# Reading a nanobody interface with heat shock protein HspQ

The target is HspQ from Alphaproteobacteria: MNTRIAKYGIGQVVRHRLFPFRGVVFDVDPEFASNEEWWRAIPENVRPSKDQPFYHLIADGEDGGYVAYVSEQNLEADDTGQPVKNPQAEQVFVAFDHGRYMPKPRQLN

The starting binder is a nanobody (VHH): QLQLVESGGGLVQPGGSLRLSCEASGFVSSNYLDAWYRQAPGKQRELVAFIISRGIIDYADSVKGRFTISRDNAKNTVYLQMNSLRPEDTAIYYCAKINLLRPSPEYNYWGKGTPVTVSS

Folding the sequences together gives this model.
Amino acid sequence: MNTRIAKYGIGQVVRHRLFPFRGVVFDVDPEFASNEEWWRAIPENVRPSKDQPFYHLIADGEDGGYVAYVSEQNLEADDTGQPVKNPQAEQVFVAFDHGRYMPKPRQLN
Amino acid sequence: QLQLVESGGGLVQPGGSLRLSCEASGFVSSNYLDAWYRQAPGKQRELVAFIISRGIIDYADSVKGRFTISRDNAKNTVYLQMNSLRPEDTAIYYCAKINLLRPSPEYNYWGKGTPVTVSS
Repeated sequence: MNTRIAKYGIGQVVRHRLFPFRGVVFDVDPEFASNEEWWRAIPENVRPSKDQPFYHLIADGEDGGYVAYVSEQNLEADDTGQPVKNPQAEQVFVAFDHGRYMPKPRQLN
Repeated sequence: QLQLVESGGGLVQPGGSLRLSCEASGFVSSNYLDAWYRQAPGKQRELVAFIISRGIIDYADSVKGRFTISRDNAKNTVYLQMNSLRPEDTAIYYCAKINLLRPSPEYNYWGKGTPVTVSS
């Protein structure tokens, strides 16, 4: 049951356990919901479990900004309090305040 | 676009050594897992070794103690040193870069393969 309760929320800045990567969460899948061929290409002993939250992240990285998809087991909270260096974050969020991005108001149905 | 080119394969006697190289011909970020795979005739492709940018390394049990993976970031090159070669190491060896952050096969790269034959 713990794999269905997401550790990180929309607007939260996180970092990767294995790479020099920081990103802000803009969507959460309660379990793996992406490309099977990609997942299967990861060597088994470092392949993330499908039965955990996976996060869609607006990331800053060495090759410019991109959107990343990362399992919860590979993320840590970012404790720097700094924004990410990716202009896409300004397209998705309205503000950065006290280390967290504030989402845009949702449109009512 | 990133291209991977393997080299260093060939014919070698049992007990011999070869050093495989995998050179990347484009921008290479630190966000990749670098791996060597091999495929013998009639068999499935199998992992031989991998290295992650932080220096996390692992090997298939069949090659532990005989093979060493390493990376030279300045040359964008990943190596596989193969010592004490055996006939069962005969295969086509492929290098790969697996993007652990971007969930599409188009961000994973594979070389064309370099054949290694170990025969008496």

Residues are numbered sequentially along each chain, not by an antibody scheme. All structures and effects here are computed, with each effect drawn from a comparison of predicted interfaces rather than a measurement.

The site on HspQ includes a largely nonpolar loop from L18 to F21, a helix bearing E37 and W38, a loop from I42 to V46, and a strand from Y66 to V70. Of the nanobody's three binding loops, CDR1 reaches target E62, Y66 and P43, while CDR2 meets target L18, F19 and the P43 loop. CDR3 runs between the helix and the strand, hydrogen-bonding through its backbone to target W38 and Y69.

Each trial makes one or two swaps in the binder and is compared with the baseline, the best design up to that point.

## Trial 1: S53Q and S104I

Together, S53Q and S104I leave predicted affinity about level. Binder S53 only grazes target L18 and F19, and glutamine finds no lasting partner. Position 104 skims target W38 with either side chain, so both positions look peripheral. Neither swap is kept.

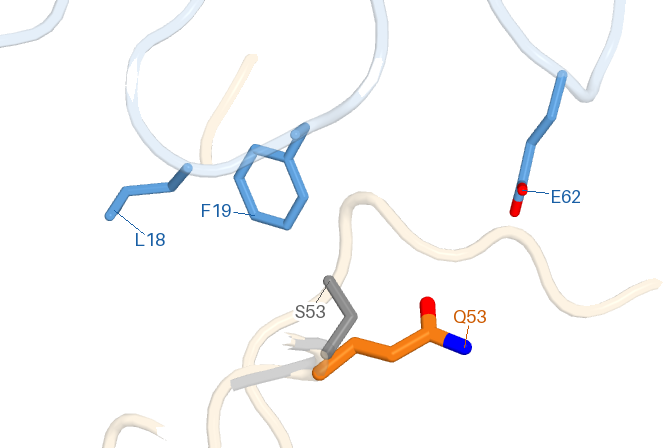
S53Q beside target L18, F19 and E62, with the old side chain gray, the new one orange and target residues blue. Only one of the repeated predictions is pictured each time, with dashes for its possible hydrogen bonds; the text counts only contacts that most of the models share.

## Trial 2: V28T and L101G

With V28T and L101G, predicted affinity falls sharply, and the baseline stands. Binder L101 rests against target H16, F21 and Y66. Glycine keeps the backbone hydrogen bond to target Y69 but gives up that packing. T28 gains a hydrogen bond to target D63, while binder F27 and S30 lose contacts nearby. Removing leucine from its aromatic surroundings is the likelier cause, though the swaps are not separated.

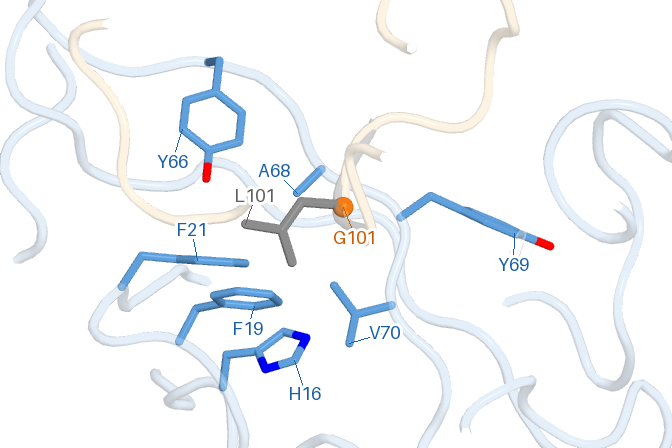
L101G among target H16, F21, Y66 and Y69.

## Trial 3: L33I and F50E

L33I with F50E is predicted to impair binding and is dropped. Both positions still touch target P43. Glutamate hydrogen-bonds to target N45 but loses the ring's packing against N45 and V46, and binder I52 parts from target F19. A charge may be costly beside this mostly nonpolar patch, although L33I could contribute.

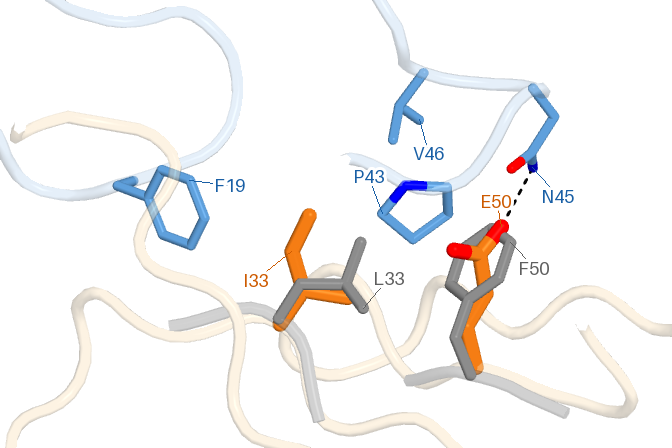
F50E and L33I with target F19, P43, N45 and V46.

## Trial 4: N31I

N31I makes little difference to predicted binding, so asparagine stays. Its hydrogen bond to target Y66 gives way to faint contact between isoleucine and target F19 and Y66, suggesting that this bond is dispensable here.

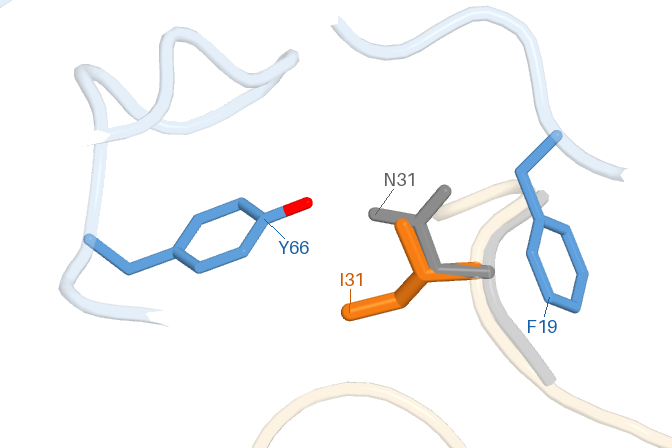
N31I next to target F19 and Y66.

## Trial 5: D58S and P105Y

Predicted affinity holds steady with D58S and P105Y, and neither is adopted. Serine preserves the hydrogen bond that binder D58 makes to target N45, so the charge seems unnecessary. Proline at 105 touches target N35 and E37, whereas tyrosine, for all its size, keeps only E37.

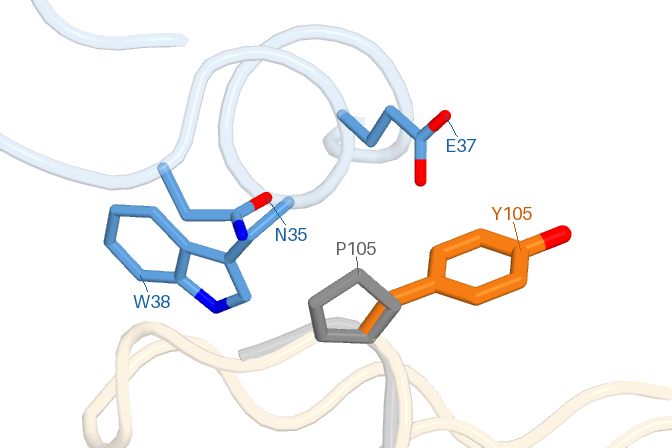
P105Y near target N35, E37 and W38.

## Trial 6: F27Y and F50Y

F27Y and F50Y have no clear effect on predicted binding. Y27 adds a hydrogen bond to target E62 but no longer lies against D63. Y50 retains the old ring's contacts and adds a hydrogen bond to target N45. Such bonds may simply replace those made with water. The baseline is unchanged.

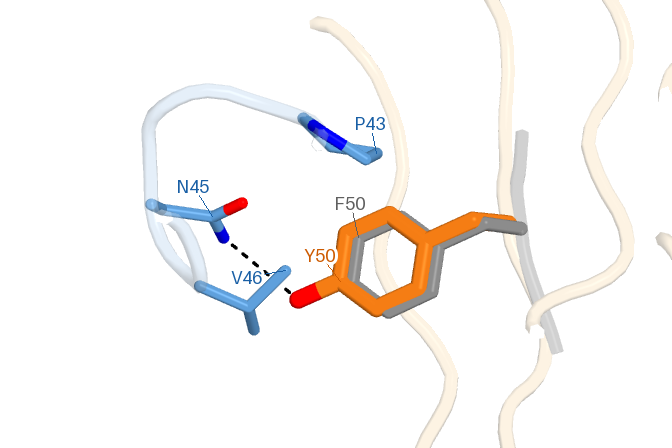
F50Y alongside target P43, N45 and V46.

## Trial 7: R54A

R54A is predicted to improve binding and enters the baseline. Alanine touches target L18 as arginine does, and binder S30 loses a hydrogen bond to target E62, so the contacts do not explain the gain. Perhaps a small nonpolar group suits this leucine better than a long, flexible, charged one.

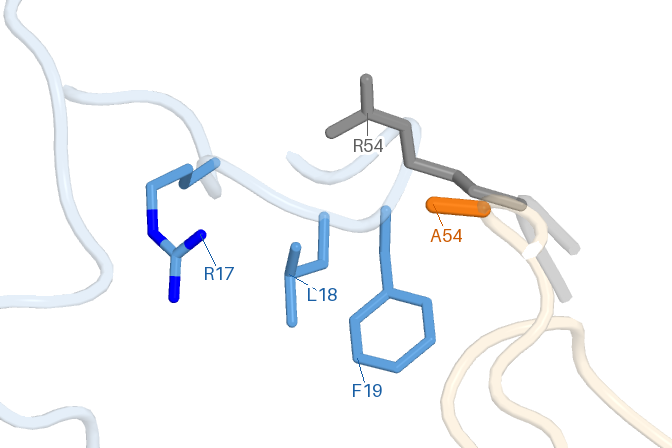
R54A beside target R17, L18 and F19.

## Trial 8: D58T and P103Y

Predicted affinity falls steeply with D58T and P103Y, and both are discarded. In the baseline, D58 hydrogen-bonds to target N45, and P103 nestles against target W38 and Y69. The variant cannot be placed reliably on HspQ, so its contacts are unknown. Tyrosine may be too bulky for the proline's place, but that is conjecture.

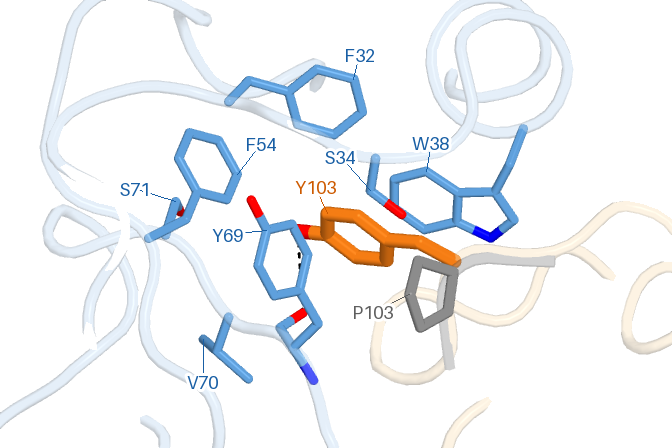
P103Y with target S34, W38 and Y69.

## Trial 9: V28I and P105T

V28I and P105T raise predicted affinity, and both are carried forward. Binder V28 brushes target E62, while I28 has no consistent contact. At 105, threonine keeps target E37 and exchanges N35 for W38. Elsewhere, binder N31 gains target F19 and binder I98 loosens from target A41. Added packing on the tryptophan is a plausible benefit, but the credit belongs to the pair.

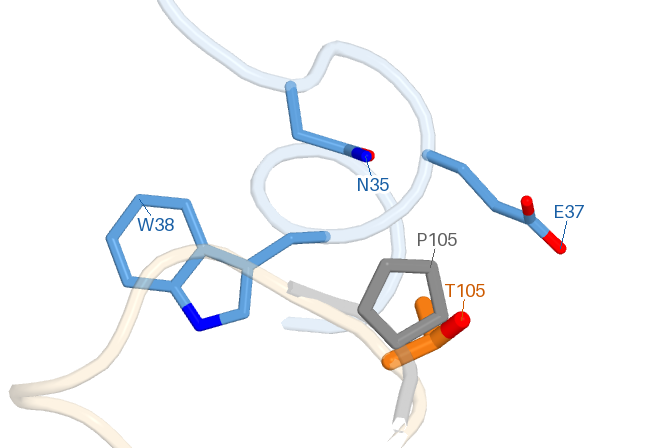
P105T near target N35, E37 and W38.

## Trial 10: L33I and I56W

Combining L33I and I56W leaves predicted binding much as it is, and neither stays. Position 33 remains on target P43. Tryptophan extends position 56 from target L18 to N45 and V46, while binder I98 replaces binder L47 against target P43. A broader footprint need not bring a predicted gain.

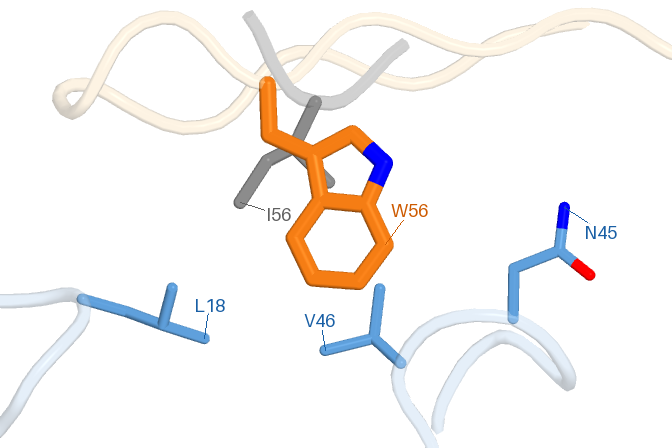
I56W beside target L18, N45 and V46.

## Trial 11: P103M

P103M alone is predicted to impair binding severely, so proline remains. Methionine still touches target W38 and Y69 and even reaches target H56, so lost contacts are not the explanation. Proline restricts the backbone, and its compact ring may hold CDR3 in a shape that fits the site.

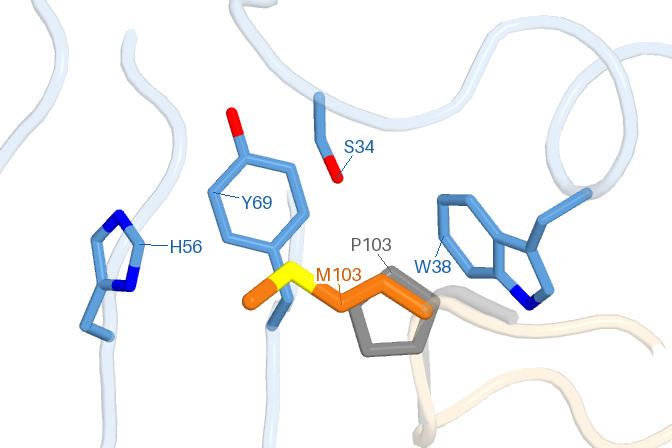
P103M among target S34, W38, H56 and Y69.

## Trial 12: N31V and T105P

With N31V and the reversal T105P, predicted affinity falls, and the pair is rejected. Binder N31 lies against target F19, whereas valine only skims F19 and Y66. Proline at 105 regains target N35 but loses W38. This fits a preference for threonine, although a second swap again clouds the comparison.

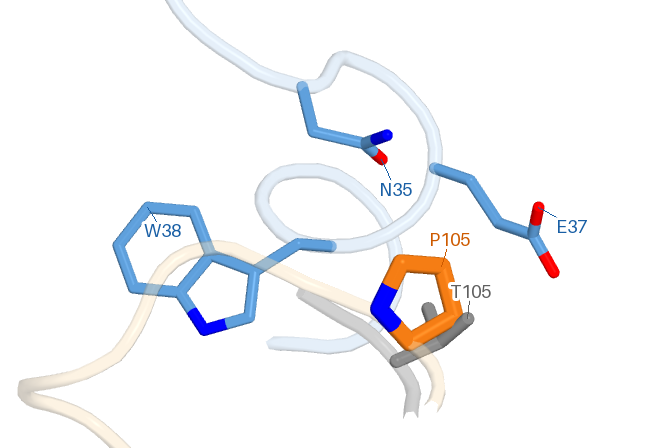
T105P with target N35, E37 and W38.

## Trial 13: I52W and T105K

A large fall in predicted affinity follows I52W and T105K, leaving the baseline in place. Tryptophan adds target H16 and L18 to the isoleucine's partners, F19 and V46, but binder N31 loses target F19. Lysine forms a salt bridge with target E37 in place of threonine's packing on E37 and W38. Crowding at 52, lost packing at 105 or both could be responsible.

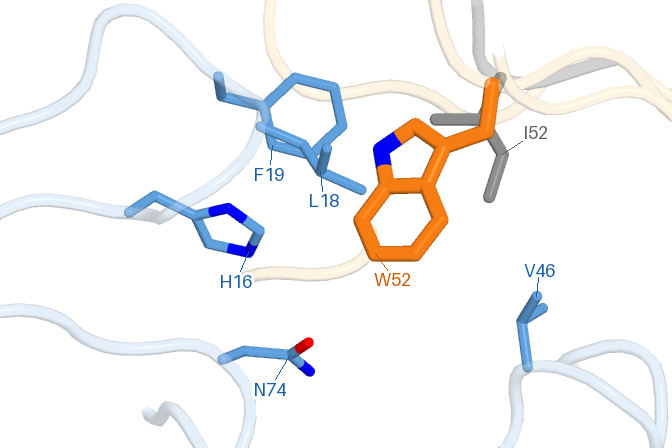
I52W among target H16, L18, F19 and V46.

## Trial 14: N99Q and T105S

N99Q and T105S are predicted to impair binding greatly and are set aside. Position 99 keeps its backbone hydrogen bond to target W38. Serine, lacking threonine's methyl group, holds target E37 but loses W38. That is little visible change for so large an effect, and the longer glutamine may also disturb the loop.

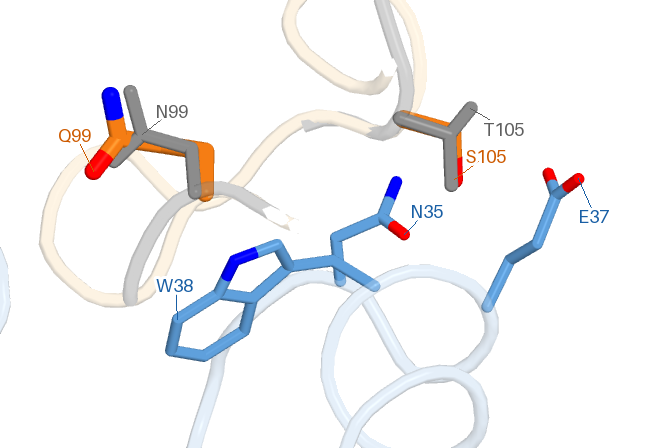
T105S and N99Q near target N35, E37 and W38.

## Trial 15: F50Q

F50Q is roughly neutral for predicted binding and does not displace the baseline. Glutamine stays on target P43 and trades the ring's packing against target N45 and V46 for a hydrogen bond to N45. Binder S53 gains a hydrogen bond to the backbone of target L18, while binder I56 loses contact with that residue. The gains and losses may cancel.

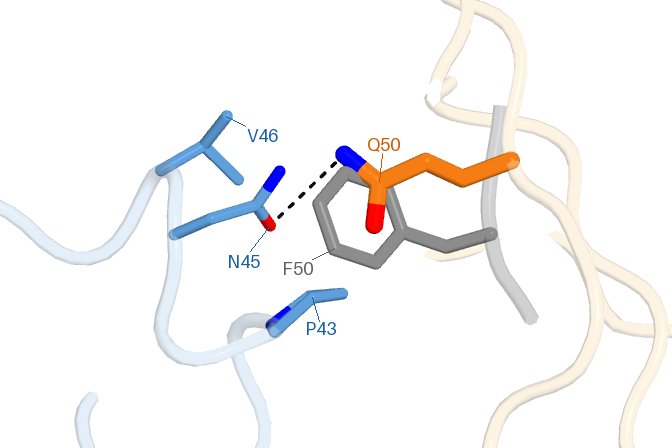
F50Q beside target P43, N45 and V46.

## Trial 16: F50Q and I98L

When F50Q comes with I98L, predicted affinity rises, and both join the baseline. Q50 makes the same contacts as in the previous trial. Binder I98 only grazes target A41 and I42, but leucine, which branches farther from the backbone, settles against target P43. Since F50Q alone is neutral, the comparison points to I98L, though its benefit may depend on Q50.

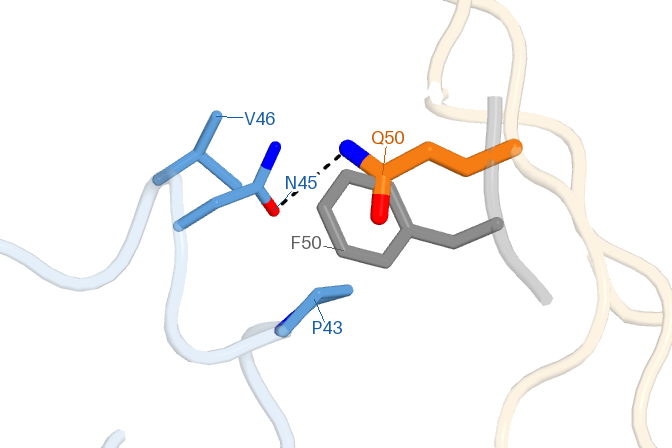
F50Q with target P43, N45 and V46.

## Trial 17: Q50F and L100F

Q50F and L100F lower predicted affinity and are not retained. F50 recovers its packing on target N45 and V46 at the expense of the hydrogen bond. Binder L100 touches target F19 and I42, and phenylalanine adds target H16, L18 and V46. Meanwhile, binder L98 loses target P43, hinting that the two rings together disrupt the fit.

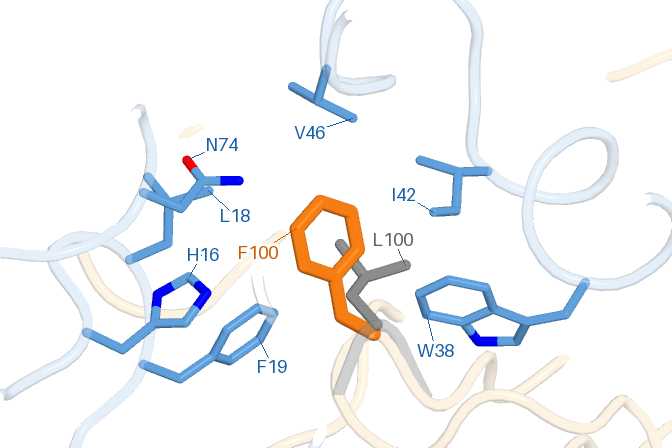
L100F among target H16, L18, F19, I42 and V46.

## Trial 18: S30F and S104V

The swaps S30F and S104V are predicted to impair binding, so both serines stay. Position 30 keeps target P20, and its new ring also meets target E62. Binder S104 lightly touches target N35 and W38, and valine only W38. Covering a charged glutamate with a nonpolar ring may be unfavorable, but the contacts give no clear cause.

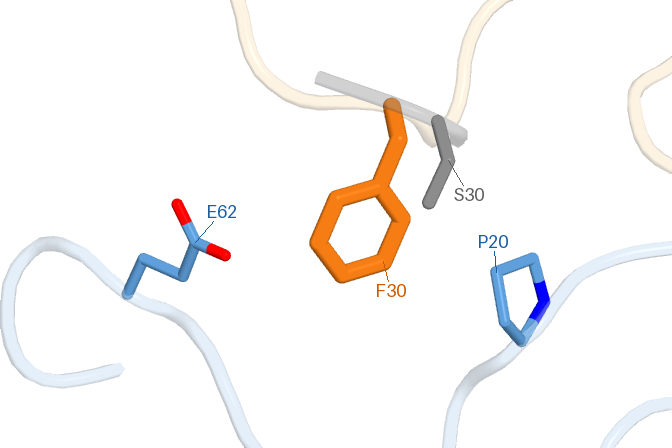
S30F next to target P20 and E62.

## Trial 19: L100F and P103E

Predicted affinity falls far below the baseline with L100F and P103E, and neither is kept. F100 adds target L18 and V46 to the leucine's contacts. E103 retains target W38 and Y69 and hydrogen-bonds to target S34. These additions do not explain the fall. Given the result for P103M, losing proline is the leading suspect, though L100F may share the cost.

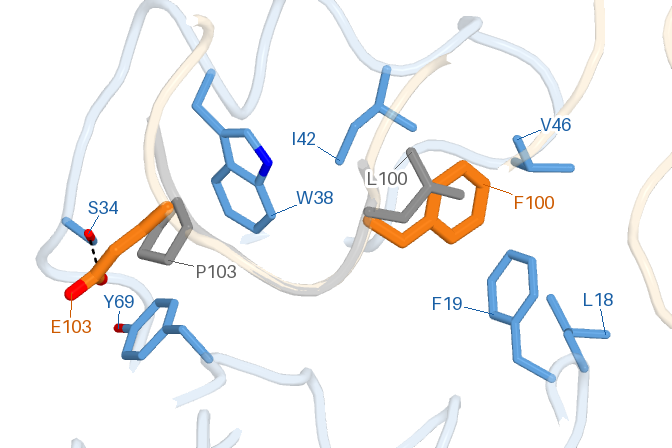
L100F and P103E with target F19, S34, W38, I42 and Y69.

## The resulting design: V28I, F50Q, R54A, I98L and P105T

The best design overall is: QLQLVESGGGLVQPGGSLRLSCEASGFISSNYLDAWYRQAPGKQRELVAQIISAGIIDYADSVKGRFTISRDNAKNTVYLQMNSLRPEDTAIYYCAKLNLLRPSTEYNYWGKGTPVTVSS

It is predicted to bind far better than the starting nanobody, and its interface is modelled with confidence.

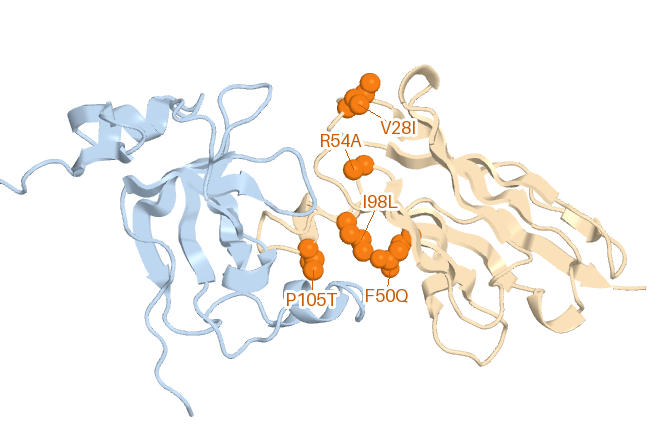
The whole final complex, with HspQ pale blue, the nanobody pale orange and side chains that differ from the start as orange spheres.

## What HspQ wants from a binder

The predictions favor an interface built on CDR3, with binder positions 99, 101 and 102 hydrogen-bonding through their backbones to target W38 and Y69. They favor leucine at 98 against target P43, at 100 against target F19 and I42, and at 101 among target H16, F21 and Y66. Proline at 103 has the clearest support, since every design that replaces it fares much worse. Threonine appears to suit 105, where it is the only residue tried that packs against both target E37 and W38, though it is never tested alone.

Around this core, the predictions favor alanine over arginine at binder position 54. Position 50 accepts an aromatic ring or a neutral amide, and the best design pairs Q50 with L98. Binder positions 31, 53, 56 and 58 each tolerate at least one alternative.

On the evidence of paired swaps, the changes to avoid are glycine at 101, a negative charge at 50, a longer side chain at 99, and large rings at 30, 52 or 100. Extra contacts, hydrogen bonds and even a salt bridge do not reliably raise predicted affinity here. The predictions instead favor modestly sized side chains that fit the surface and probably preserve the shape of CDR3.